# Shaping a Minibinder Against the Phosphatase KdsC

Our target is KdsC, the 3-deoxy-D-manno-octulosonate 8-phosphate phosphatase of Pseudomonadota: MTTATAKAARVRLMGFDVDGVLTDGRLYYGPEGDTLKAFHTLDGHGLKLLARAGIEPIVISGRTSAALARRCAELGLPLAMGIEDKHAEMATRLAARGLGFEAAGYMGDDVVDLPLMLSCGFSAAPADAHELVKSRADWIAPRPGGRGAVRALCDFLLHAQGRWDELLAPYLRAP

We start from this 66-residue minibinder: GLEYIDKMKELLKTAKLSKEFKKIFKSIIKKYKEQAKEYGKESKKPEKTYTKIAFKMFKESVKIYQ

Every structure and every change in binding here is a prediction, not a measurement.

Let's look at the site. The binder's second and third helices lie across a target helix bearing E131, K134 and S135. They also cover the neighboring loops, with the target's A127 and D128 on one side and its A137 through P142 on the other.

## 1. Q35M

We begin in helix 2, where the binder's Q35 rests against target W139 and I140 and hydrogen-bonds to the I140 backbone. Q35M is predicted to underperform the starting design. The model cannot place this candidate reliably, perhaps because methionine has no amide to make that bond.

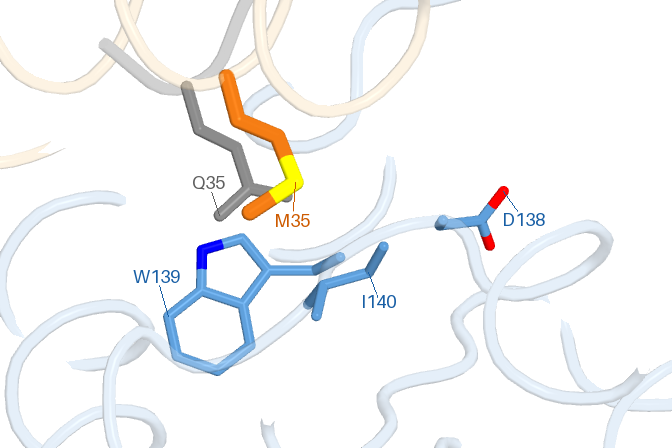
Q35M, with the old side chain in gray, the new one in orange, and target D138, W139 and I140 in blue. Throughout, dashed lines are the polar contacts of just the one model drawn; the discussion ignores those that don't recur across predictions.

## 2. E34Q/Q35K

Now lysine takes position 35, and glutamine replaces E34, which only grazes target T2, T3 and A4. The computed consequence for complex formation is a large loss. No dependable pose emerges, and this pair alone cannot tell us which substitution is responsible.

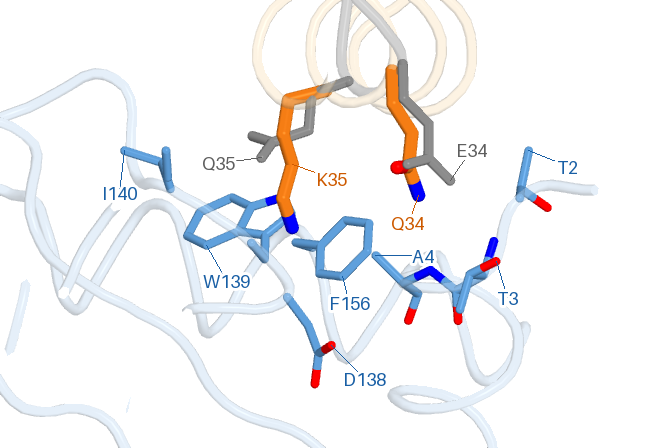
E34Q/Q35K laid onto the earlier pose, with target T2, T3, A4, D138, W139, I140 and F156.

## 3. Y32F

The binder's Y32, also in helix 2, leans on target I140, and phenylalanine removes just its hydroxyl. The predicted affinity trails that of the starting design. F32 still touches I140, so the contacts don't explain the drop.

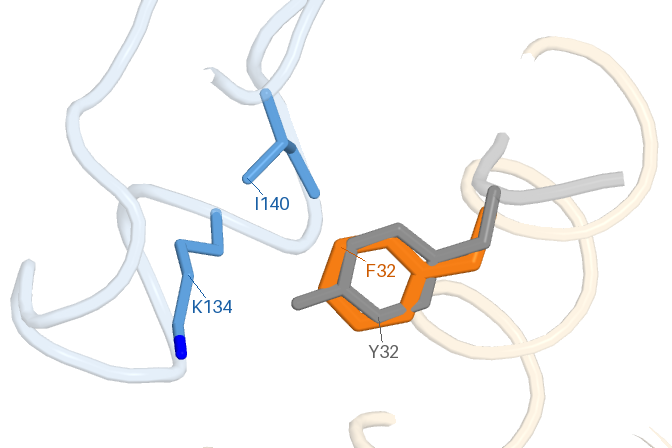
Y32F beside target K134 and I140.

## 4. Q35K

Here lysine alone replaces the glutamine that bonds to the backbone of target I140. In the model, it appears to impair binding severely, leaving no trustworthy pose. So Q35K is damaging even without E34Q. Lysine can donate hydrogen bonds, but its length and charge probably fit this spot poorly.

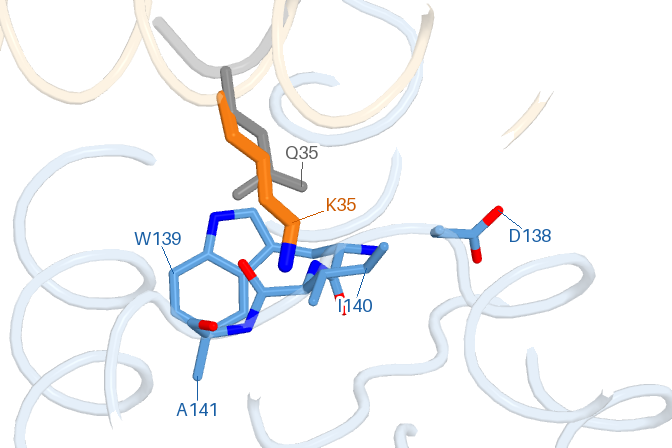
Q35K laid onto the earlier pose, with target D138, W139, I140 and A141.

## 5. Q35E

Glutamate keeps the shape of Q35, which sits against target W139 and I140, but turns its amide into a carboxylate. This is likely a major setback for predicted binding, and the binder's placement becomes uncertain. A plausible reason is that glutamate cannot donate a hydrogen bond to a backbone carbonyl, and target D138 may repel it too.

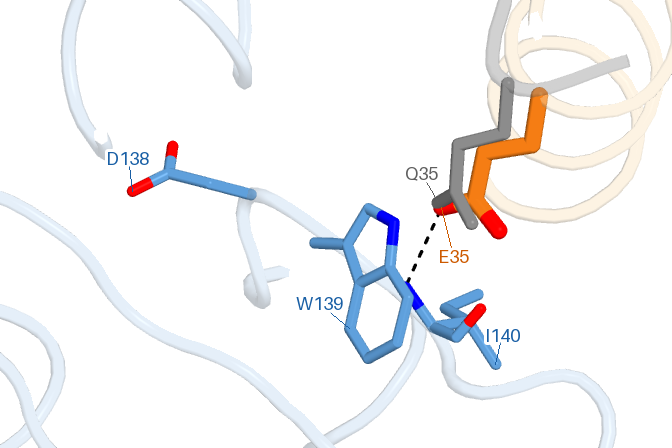
Q35E beside target D138, W139 and I140.

## 6. Y32N/S61V

This candidate changes Y32, the ring against target I140, and S61 in helix 3, which hydrogen-bonds to target E131. What it does to modeled binding is reduce it sharply, with no convincing pose. Losing the ring, losing the serine hydroxyl or adding a branched side chain could each contribute.

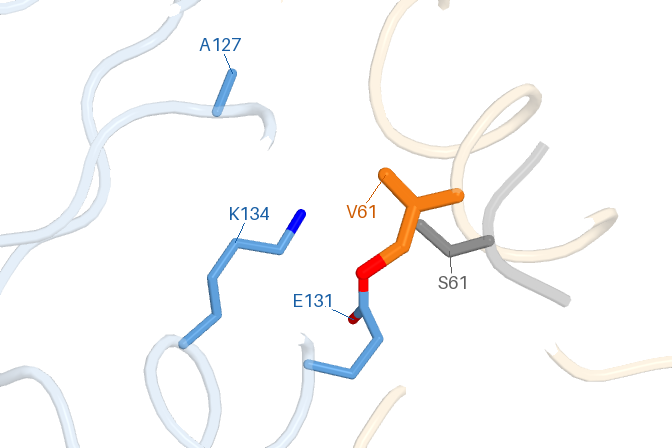
S61V with target A127, E131 and K134.

## 7. S27N/Q35N

Still working from the starting design, we put two asparagines into helix 2. They replace S27, which bonds to the backbone of target S135, and Q35, which bonds to that of target I140. The pair is predicted to outperform the start by a wide margin, and we carry both forward.

N27 touches S135 without the hydrogen bond. N35 stays against target W139 and now bonds to the backbones of both D138 and I140. Farther along, the binder's E38 gains bonds to the backbones of target A4 and T5, while its I24 and K31 give up some contacts. The shorter amide at 35 may match the loop better, though neither substitution is tested alone.

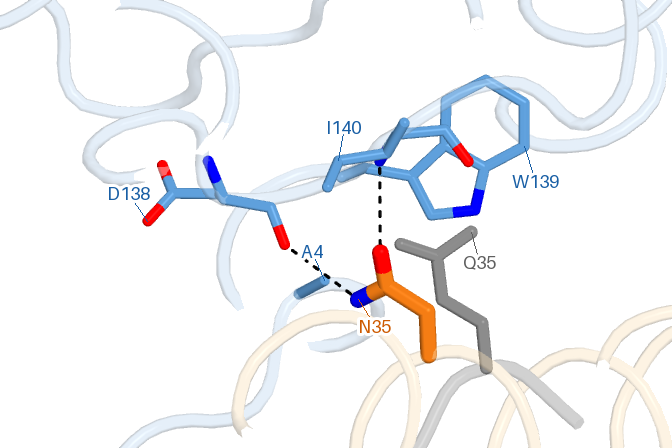
Q35N with target A4, D138, W139 and I140.

## 8. I28L/N35K

The binder's I28 nestles among target E131, K134 and S135, and its N35 holds the target loop's backbone. With leucine and lysine in their places, the predicted effect on complex formation is a heavy loss. No reliable pose remains. That fits lysine's earlier behavior at 35, and leaves the effect of I28L unknown.

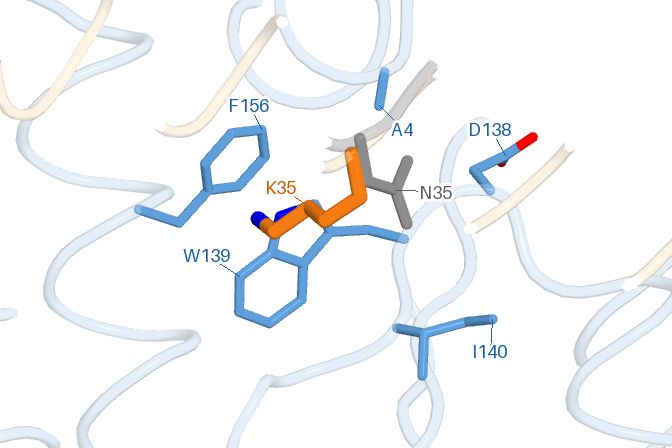
N35K laid onto the earlier pose, with target A4, D138, W139, I140 and F156.

## 9. K31E/E38D

In the best design so far, K31 bonds to the backbone of target A137, and E38 to target A4 and T5. We reverse the first one's charge and shorten the second. The expected affinity falls far behind, and the model finds no settled pose. E31 cannot donate lysine's hydrogen bond, and D38 may not reach its partners, but we cannot separate the two effects.

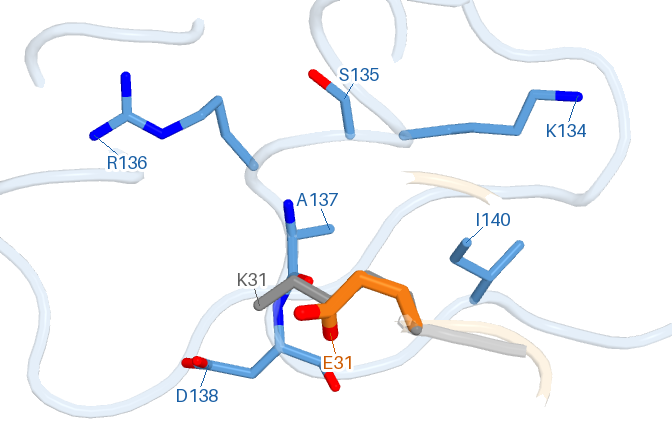
K31E laid onto the earlier pose, with target K134, S135, R136, A137, D138 and I140.

## 10. M57Y

Over in helix 3, M57 lies against target A127 and D128. When we model tyrosine there, it appears to enhance binding, so we keep it. Y57 meets the same residues, so new partners don't explain the gain. Perhaps a rigid ring covers this loop better than a flexible chain.

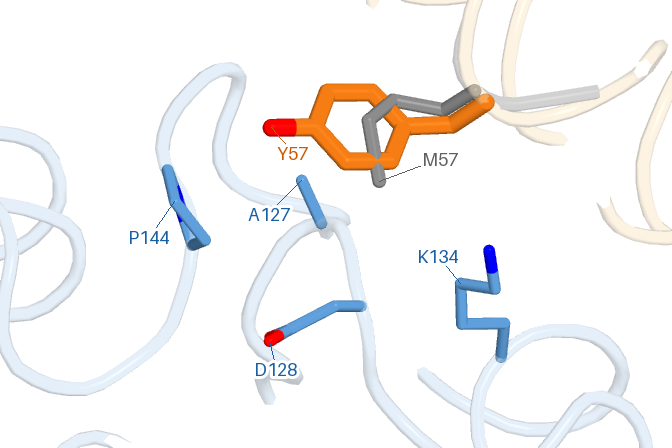
M57Y with target A127, D128, K134 and P144.

## 11. F21M/E42I

Back in helix 2, F21 has no lasting contact with the target, while E42 touches target H159 and bonds to it through the binder's backbone. F21M/E42I is likely an improvement in predicted binding, and both substitutions stay.

M21 still has no steady partner. I42 lacks the hydrogen bond but nestles against target T5, F156 and H159, and the binder's E38 gains contact with target T3. Covering an aromatic patch with a hydrophobic side chain is a reasonable explanation, although F21M could contribute.

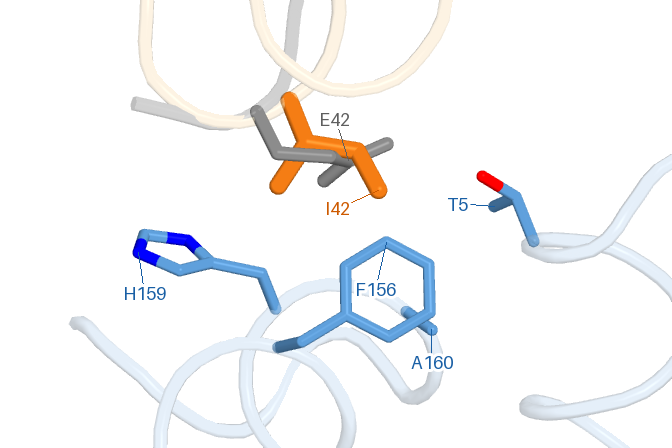
E42I with target T5, F156, H159 and A160.

## 12. S61A

Alanine removes the hydroxyl through which the binder's S61 bonds to target E131. This candidate is predicted to roughly match the best design so far, which we leave unchanged. A61 still touches E131, suggesting that the hydrogen bond adds little.

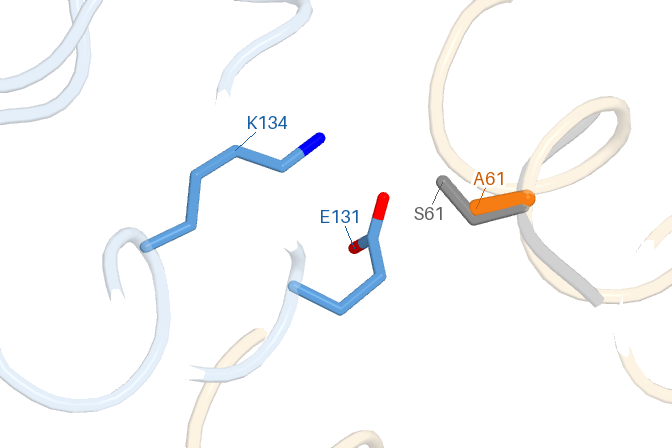
S61A beside target E131 and K134.

## 13. E47Q

E47, in helix 3, has no consistent target partner, and glutamine removes its charge. The computed result is no real difference in complex formation, so E47 stays. Q47 finds no partner either. Notice that the binder's E38 loses its bonds to the backbones of target A4 and T5, so those may be dispensable.

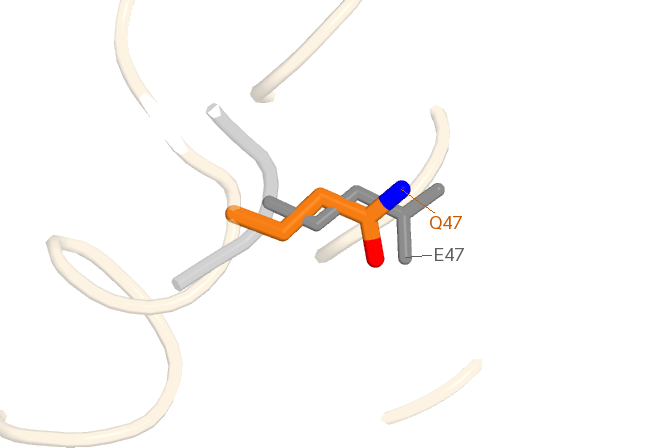
E47Q, with no target residue near enough to draw.

## 14. K33E/S61A

We again remove the S61 hydroxyl that bonds to target E131, and also reverse the charge of K33, a helix 2 residue without a regular target contact. The predicted affinity about equals that of the best design so far, and we keep neither substitution. A61 still touches E131, and the binder's E33 stays out of the interface, probably why its charge matters little.

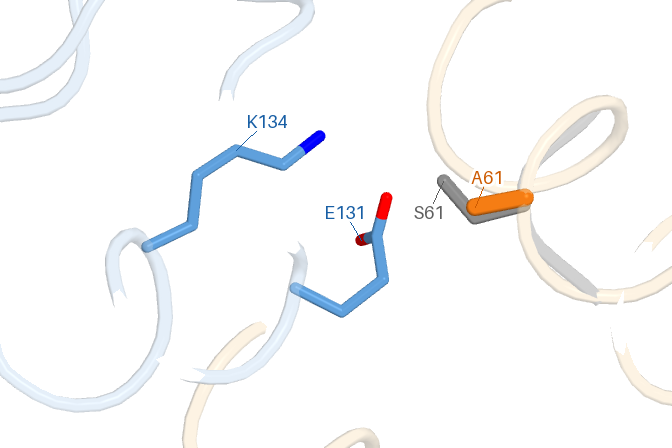
The S61A substitution of this pair, beside target E131 and K134.

## 15. I42K/Y57D

The binder's I42 sits against target T5, F156 and H159, and its Y57 now lies on target A127 and P144. Here both become charged, and the effect on modeled binding is to reduce it greatly. K42 holds no steady contact, D57 merely brushes A127, and the binder's E38 loses its bonds to the target backbone. Lost nonpolar packing is the likely cause, though we cannot divide it between the two positions.

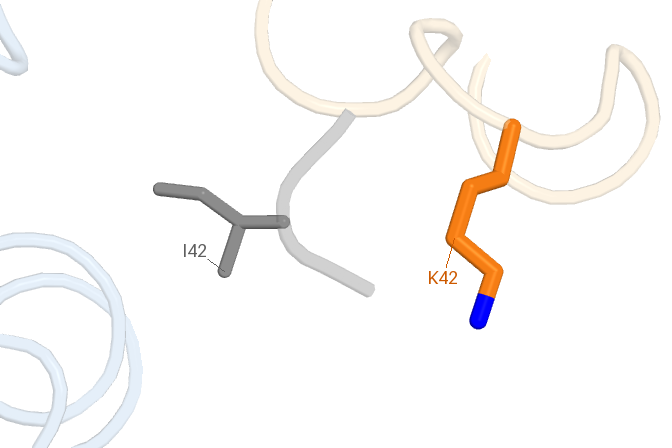
I42K, with the old binder laid onto the new pose and no target residue near enough to draw.

## What this target wants

The best design overall is candidate 11, which carries F21M/S27N/Q35N/E42I/M57Y and is predicted to bind far better than the start: GLEYIDKMKELLKTAKLSKEMKKIFKNIIKKYKENAKEYGKISKKPEKTYTKIAFKYFKESVKIYQ

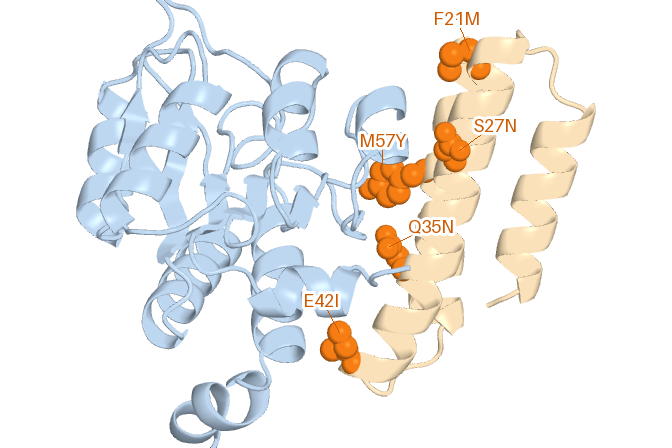
The whole final complex, with the target in pale blue, the binder in pale orange and the substituted side chains as orange spheres.

The predictions favor a binder that hydrogen-bonds to the target's backbone from A137 to I140, using K31, Y50 and a neutral amide at position 35, asparagine in our best design. Around that center they favor nonpolar packing: tyrosine at 57 against target A127 and P144, and probably isoleucine at 42 against target F156 and H159. They also prefer tyrosine to phenylalanine at 32.

The binder's I24, F25, I28 and Y65 surround target E131, though none is tested alone. Nearby, binder position 61 accepts serine or alanine, while the charges at 33 and 47 seem to matter little.

What should we avoid? The predictions argue against methionine and especially charged residues at 35. On the weaker evidence of paired substitutions, they also discourage charges at 42 and 57, K31E with E38D, and Y32N with S61V.